Side-chain changes in a minibinder against a DUF177 domain-containing protein

The target was a DUF177 domain-containing protein from Gemmatimonadota.

Target sequence: MLRIDVRALHEGPVETTGLLEPGDETFGGLGLEFDGPVAVEGRLSQTGDDEFFWKAHVKGRVRGTCRRCLRDMVSDLDTEVGVLFSADPDAVEDPAVYPLSAPVIQVDVRPAVREEIALAASAYPLCRQECAGLCARCGADLNDGPCSCTAPSS

Starting binder sequence: LDLFKLFKAVKGFLIAYFKEVKKNGGPKNEKMYEMAKKMFREHLNITSEEEFKKKMRDQEFRDLFFDIIDEILKDPEYRKIFKKALRQ

The predicted pose of the binder on its target:
């Protein structure tokens, strides 16, 4: 449940648990290819009038490339989220604050899921700890062995 | 994620970053400052996707590009600036 009725928060924080399929509308237009669903495990709490703090883990597997050798790889993403949802028009200047429309009846955390997973996907890891990368001259994957470009040839 | 869009967001980040460094009378993080200067000085004029793809063949450029992103993602204030740049 990733849309929370604010009345449920009167009794304390509410768990925000859900699976978002790779084709979920939440991720439309990001250009991300997920290898399986995106898992959300979080807690939403009220911190003031029409102000809510969301703390969560967002986990997914994304298809990308190694930062050095550019091989296709799947990366595990596990990011911690701490953001505010607020109806205060002055608060929207802060990128860590997500706007709510008055009257606030529900808080939908999916916009934060979208943005935080996109941020995590901006980090491109190595395919292996000792990745040799590509030859600067010919583009050969040096993990497959040396290329002829480094041989003396005078 | 589109790497050229990501590169444009890094450029947007760097513009805002240098404004903050000037406003504050200097950088707080020398490592980030040196990497930011190198990216700005050497690569500011990359404006086409074709030129960006050519630069991505260079491992020193890739390392610099992704090292900057790694430092951005570690700092809550840098993350805010970067998030705004990605929204553009």
């Amino acid at each position: 449940m990733l849309r929370i009725d604010v009345r449920a928060l009167h009794e304390g924080p509410v768990e925000t648990t859900g699976l978002l399929e790779p084709g979920d509308e939440t991720f439309g237009g990001l250009g991300l290819e997920f290898d399986g669903p995106v898992a959300v495990e979080g807690r939403l709490s009220q911190t003031g009038d029409d102000e809510f703090f969301w703390k969560a883990h967002v986990k997914g597997r994304v298809r990308g490339t190694c930062r050095r050798c550019l091989r296709d790889m799947v990366s595990d993403l596990d990011t911690e989220v701490g953001v505010l949802f607020s109806a205060d028009p002055d608060a929207v200047e802060d990128p860590a604050v997500y706007p709510l429309s008055a009257p606030v009846i529900q808080v939908d955390v999916r916009p934060a899921v979208r943005e935080e997973i996109a941020l995590a996907a901006s980090a491109y890891p190595l395919c292996r700890q000792e990745c040799a990368g590509l030859c600067a001259r010919c583009g050969a994957d040096l993990n497959d062995g040396p290329c002829s470009c480094t041989a003396p040839s005078s | 994620l589109d790497l050229f869009k990501l590169f444009k967001a890094v450029k947007g980040f760097l513009i805002a970053y240098f404004k903050e460094v000037k406003k504050n009378g200097g950088p707080k993080n020398e490592k980030m400052y040196e990497m930011a200067k190198k990216m700005f000085r050497e690569h500011l004029n990359i404006t086409s996707e074709e030129e960006f793809k050519k630069k991505m063949r260079d491992q020193e450029f890739r390392d610099l590009f992704f090292d900057i992103i790694d430092e951005i993602l570690k700092d809550p204030e840098y993350r805010k600036i970067f998030k705004k740049a990605l929204r553009q």

All structures and binding effects described here came from computation rather than measurement.

The K5L and I81M changes to the binder seemed to help predicted binding. Neither position, in helices 1 and 5 respectively, held a steady contact with the target before or after. Binder K83 gained packing against target L119, but the contacts did not show why the two hydrophobic replacements helped. This variant became the parent, the best design so far and the basis for further changes.

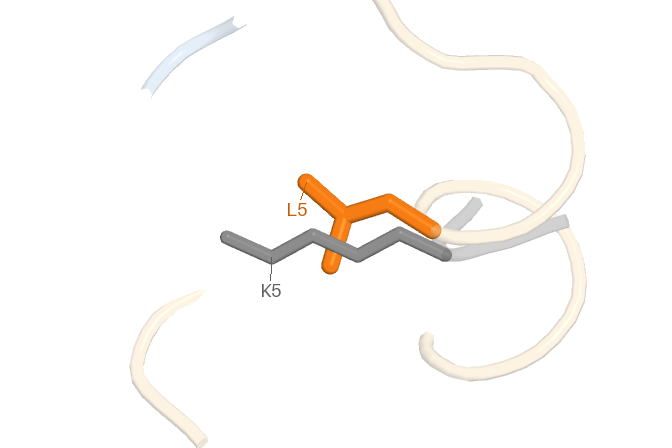
K5L is shown with no target residue near enough to draw; close-ups have the old side chain in gray, the new in orange and any target residues in blue. Each close-up shows one of several predicted models, with close polar atoms joined by dashes; the text follows the consensus of the predictions, so the two can differ.

Under L1W and Q59F, predicted affinity fell sharply. At the binder's N-terminus, L1 had nestled against target L30, L32 and S122 and made a backbone hydrogen bond to Y124. W1 found no lasting contact, the pose shifted, and binder L3 and L6 came away from target Y124. Since F59 in helix 4 still lay against target R68, the bulky tryptophan was the likelier cause. The parent was kept.

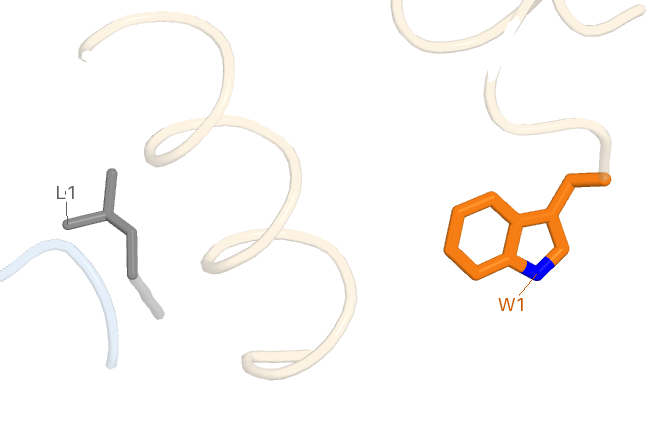
L1W is shown with the old binder laid onto the new pose and no target residue in drawing range.

Following F66W and R87E, the binder was predicted to hold the target less tightly than the parent. In helix 5, R87 had formed a salt bridge with target E115 and a hydrogen bond to the P95 backbone. E87 paired with target R114 instead, but put a negative charge beside E115, probably a repulsive arrangement. W66 in helix 4 kept its packing on target R67 and Y124, although neighboring binder D63 and D67 lost their salt bridges. Neither change was retained.

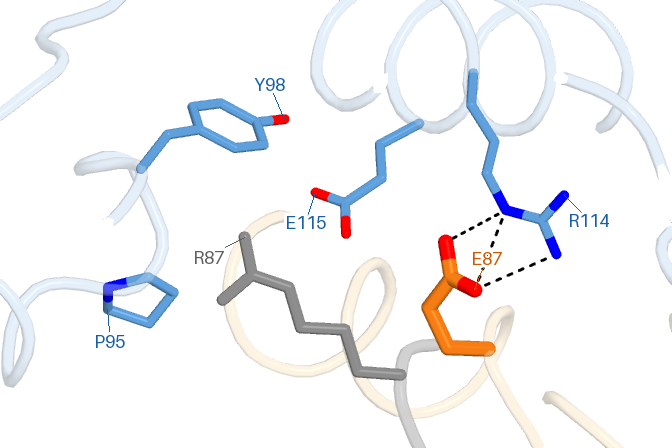
R87E is shown with target P95, Y98, R114 and E115.

The predicted affinity conferred by R62N and D63S trailed that of the parent. In helix 4, R62 had reached target L70 and the backbone of R68, while D63 had paired with the charge of R68. The shorter N62 bonded to the target R67 backbone, neutral S63 only grazed R68, and the binder changed its pose. Lost reach and lost charge could both have mattered, and the variant was set aside.

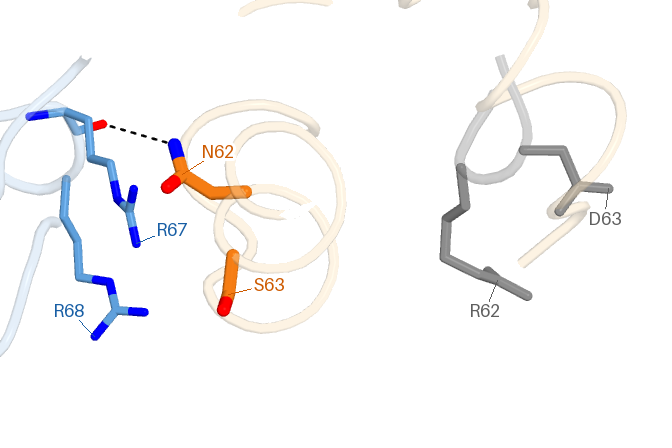
R62N and D63S are shown with target R67 and R68, the old binder laid onto the new pose.

L3Y and K84M were evaluated next, and this variant was predicted to bind far more weakly than the parent. L3 in helix 1 had rested on target Y124, whereas Y3 merely brushed P125. Binder L1 and L6 also lost their contacts with target Y124. M84 in helix 5 lay against target P95 as lysine had, which suggested that the large ring at position 3 was the main problem. The parent stood.

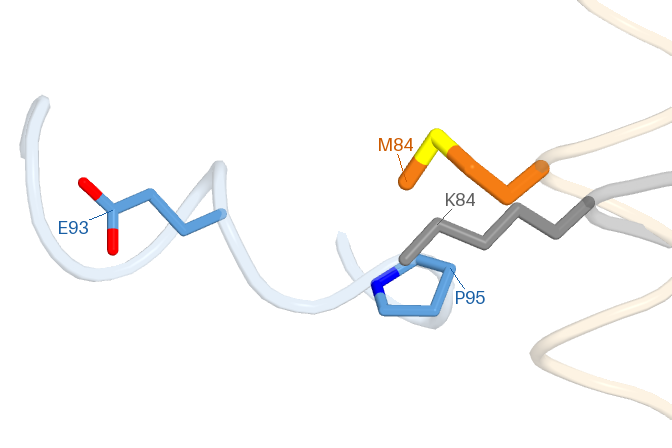
K84M is shown with target E93 and P95.

In this model, L1V and L73H appeared to leave the binder worse at binding the target. V1 kept the backbone hydrogen bond to target Y124 but traded packing on L30 and S122 for A118 and A121. In helix 4, L73 had covered target L119, S122 and A123; the more polar H73 kept L119 and hydrogen-bonded to S122 but lost A123. Either replacement may have fitted less snugly than leucine, and both were dropped.

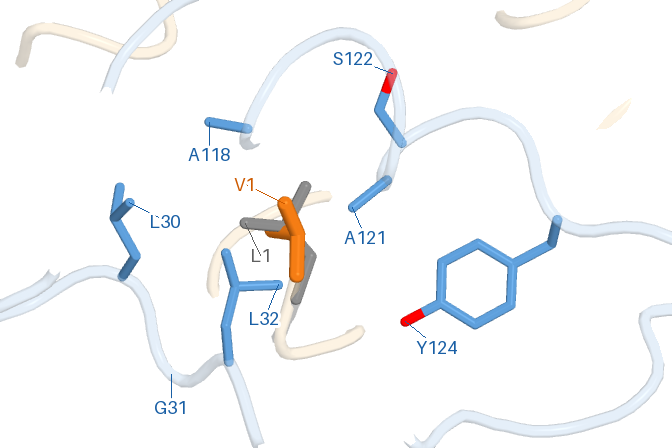
L1V is shown with target L30, L32, A118, A121, S122 and Y124.

The D70E and L73A changes seemed to hurt predicted binding badly and were discarded. No reliable bound structure emerged, so the new contacts were unknown. In the parent, D70 in helix 4 had formed a salt bridge with target R67. Glutamate preserved the charge but lengthened the side chain, possibly misplacing it, while alanine removed most of the nonpolar surface that L73 had offered the target.

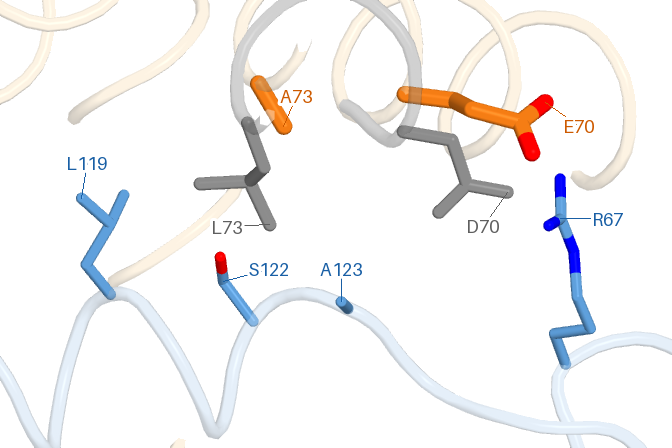
L73A and D70E are shown with target R67, L119, S122 and A123.

Under L1V and F66W, computed affinity dropped steeply, and the binder could not be placed with confidence. Each change had already appeared in a variant with a milder loss. Binder L1 and F66 both contacted target Y124, so shrinking one while enlarging the other may have disturbed the fit around that ring. The parent was unchanged.

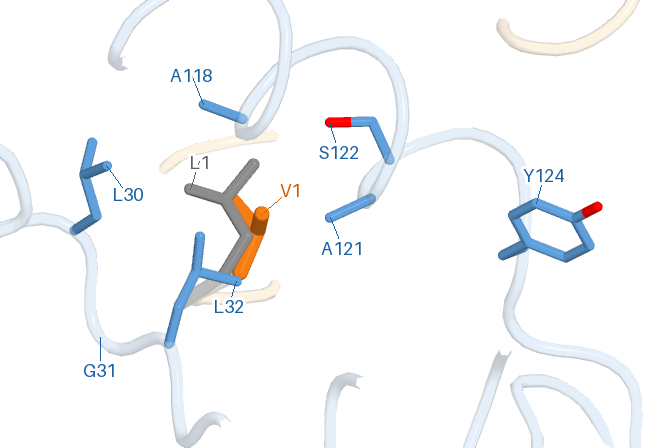
L1V is shown among target L30, G31, L32, A118, A121, S122 and Y124.

Following K80E and K83N, the binder was expected to bind far less tightly, and its pose was uncertain. Both helix 5 lysines had leaned on target P95. K83 had also packed against target E115 and L119, hydrogen-bonded to Y98 and formed a salt bridge with E116, using both its long carbon chain and its charged tip. Removing two positive charges and adding a negative one probably suited this acidic patch poorly. Neither change went forward.

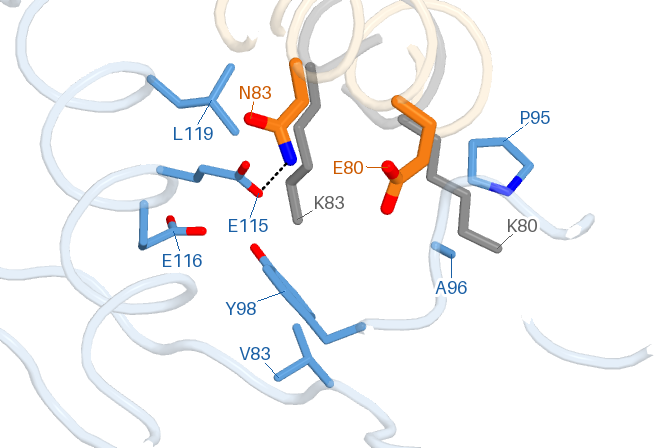
K83N and K80E are shown with target P95, Y98, E115, E116 and L119.

The modelled affinity conferred by L3M and R87Q fell far short of the parent's, with no dependable pose to inspect. Glutamine could still donate hydrogen bonds, but it lacked the charge that R87 had used to pair with target E115. Methionine may also have altered the packing on target Y124. The two effects could not be separated, and the parent remained.

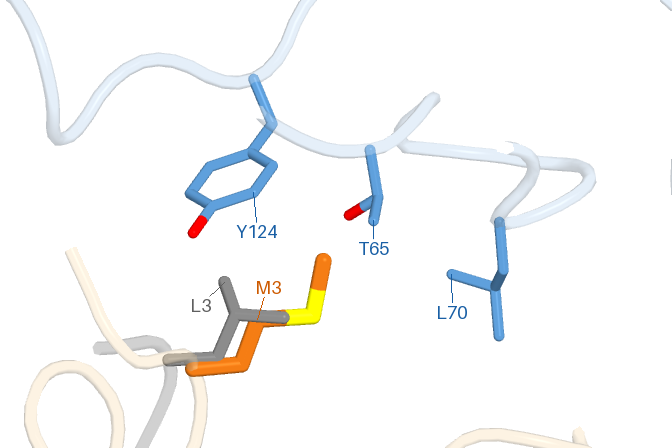
L3M is shown with target T65, L70 and Y124.

When F66D and L86F were evaluated, predicted binding was much weaker than the parent's, and no trustworthy complex resulted. The F66 ring had lain against target R67 and Y124, packing that a small aspartate was unlikely to replace even with a charge complementary to arginine. In helix 5, phenylalanine may have crowded the place where L86 met target L119. The variant was dropped.

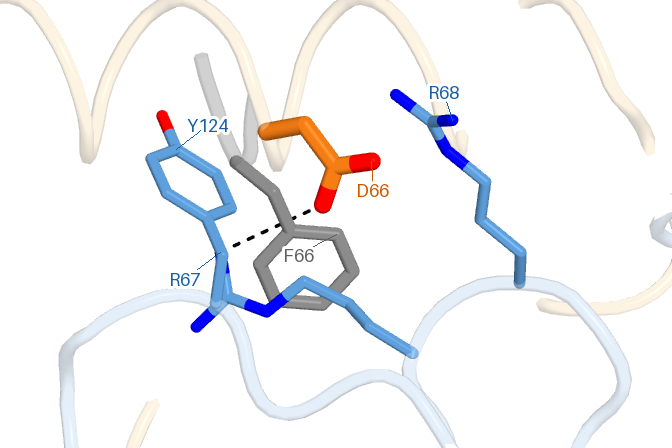
F66D is shown with target R67, R68 and Y124.

In the model, D70Q and L73I appeared to make the binder worse at binding, so neither was kept. Neutral Q70 gave up the salt bridge and only skimmed target R67 and A123. I73, branched closer to the backbone than leucine, made just glancing contact with target L119, A120 and A123. Together the changes seemed to loosen this part of helix 4.

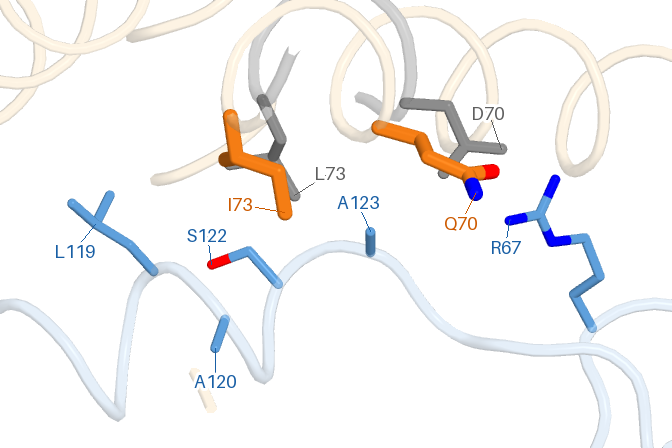
L73I and D70Q are shown with target R67, L119, A120, S122 and A123.

The F4W and D67N changes seemed to improve predicted binding. F4 in helix 1 had made no steady target contact, but the larger W4 reached target A118 and L119. In helix 4, N67 surrendered a salt bridge and scarcely met target R67, and binder L73 lost its packing on target L119. The new hydrophobic contact may have outweighed these losses, although neither change was tried alone. This variant became the parent.

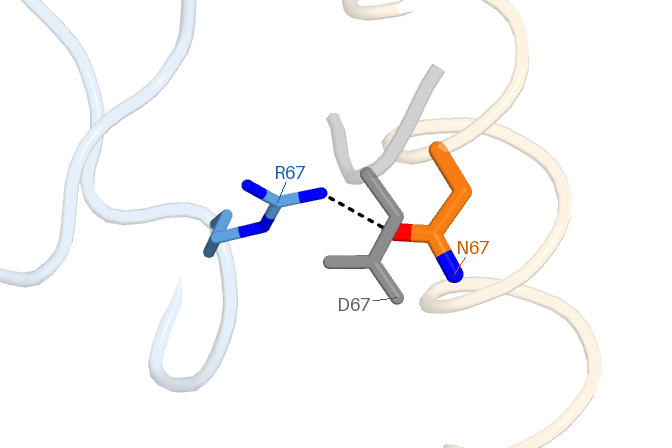
D67N is shown with target R67.

Under K28D and R87K, predicted affinity moved far downward, and no pose could be trusted. K28 sat in a binder loop without steady target contact. R87 had hydrogen-bonded to the backbone of target P95 and V97, lain against Y98 and paired with E115. Lysine kept the charge but lacked arginine's broad, flat array of hydrogen-bond donors. Charge alone may therefore have been insufficient, though an indirect effect of K28D was also possible. Both changes were discarded.

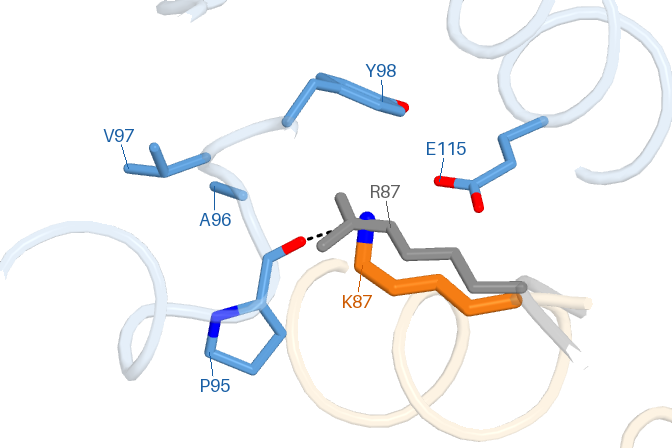
R87K is shown with target P95, A96, V97, Y98 and E115.

Following L44P and R57K, the binder was predicted to bind more tightly than the parent. Neither loop position 44 nor position 57 in helix 3 engaged the target before or after. Elsewhere, binder Q59 and R62 gained hydrogen bonds to the backbone of target L134 and R67, respectively. Proline may have stiffened its loop, but the contacts offered no direct explanation. Both changes were carried forward.

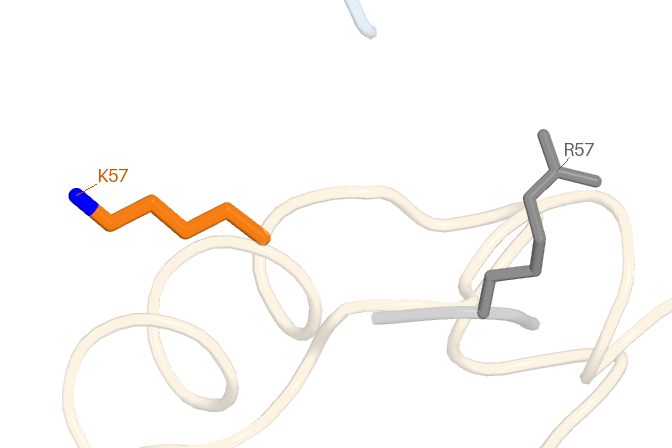
R57K is shown with the old binder laid onto the new pose and no target residue near enough to draw.

The computed affinity conferred by F66M and D70Q lagged far behind that of the new parent. M66 still packed against target R67 and Y124 and added A123, while Q70 replaced the salt bridge to target R67 with a hydrogen bond. At the N-terminus, binder L1 and D2 lost their hold on target L30, and L1 its bond to Y124. A rigid ring and a full charge may have steadied the wider interface, and the parent kept both.

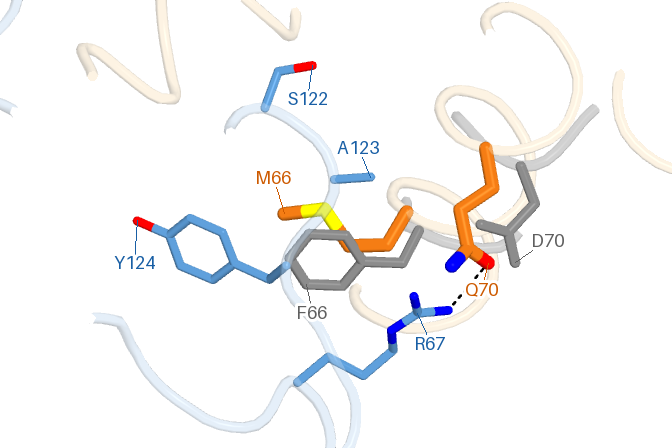
F66M and D70Q are shown with target R67, S122, A123 and Y124.

L3A and K28R were evaluated, and this variant was predicted to bind more strongly than the parent. Where L3 had packed against target Y124, A3 made a backbone hydrogen bond to it, perhaps because the small side chain allowed a closer approach. R28, like the lysine before it, had no steady target contact. Binder Q59 and I69 gained packing on target G133 and A123, respectively, while binder L1, N67 and L73 each lost a contact. Both changes were kept.

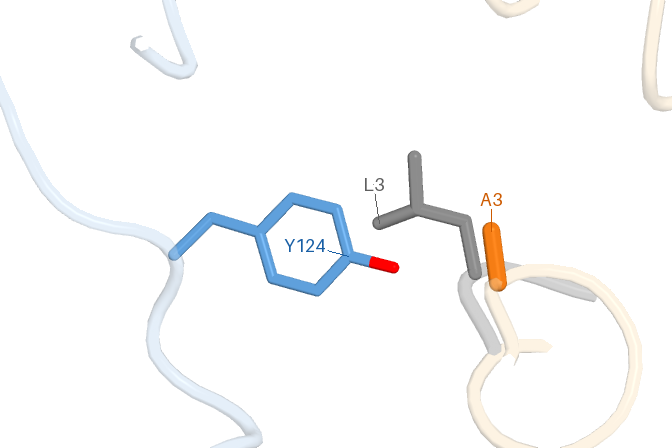
L3A is shown with target Y124.

That variant was the best overall. It carried L3A, F4W, K5L, K28R, L44P, R57K, D67N and I81M, and was predicted to bind far better than the starting design, with a confidently modelled interface.

Final binder sequence: LDAWLLFKAVKGFLIAYFKEVKKNGGPRNEKMYEMAKKMFREHPNITSEEEFKKKMKDQEFRDLFFNIIDEILKDPEYRKMFKKALRQ

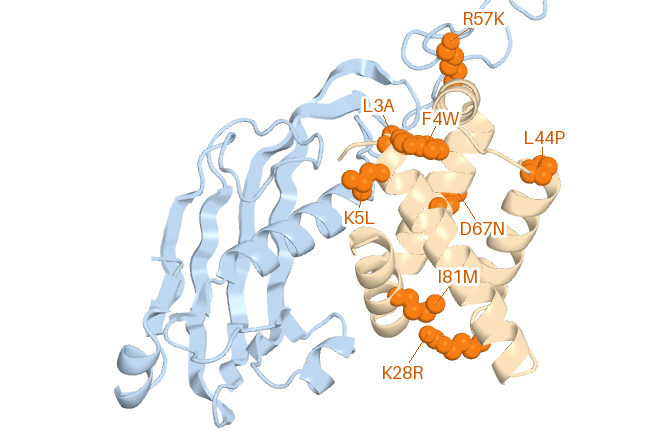
The final complex is shown with the target in pale blue, the binder in pale orange and side chains that differ from the start as orange spheres.

The predictions favored a binder that matched two oppositely charged target patches and covered the surface between them. At target R67 and R68, this meant acidic D63 and D70, with the long R62 bonding to the target backbone. At target E115, E116 and P95, it meant long, basic R79, K83 and R87. Hydrophobic binder L1, L6, F66, I69, F82 and L86 covered the target from A118 to Y124, with leucine preferred at position 1, phenylalanine at 66 and a small alanine fitting at 3.

The predictions argued against large rings at binder positions 1 and 3, against removing the charges at 62, 63, 70 or 83, and against replacing F66, L73 or R87, even conservatively. The charge at 67 was dispensable. Because changes came in pairs, these preferences remained inferences, especially for W4 and L73, which held no steady target contact in the final complex. The favored variants left the central contacts in place and changed residues at the edge of the interface or away from it.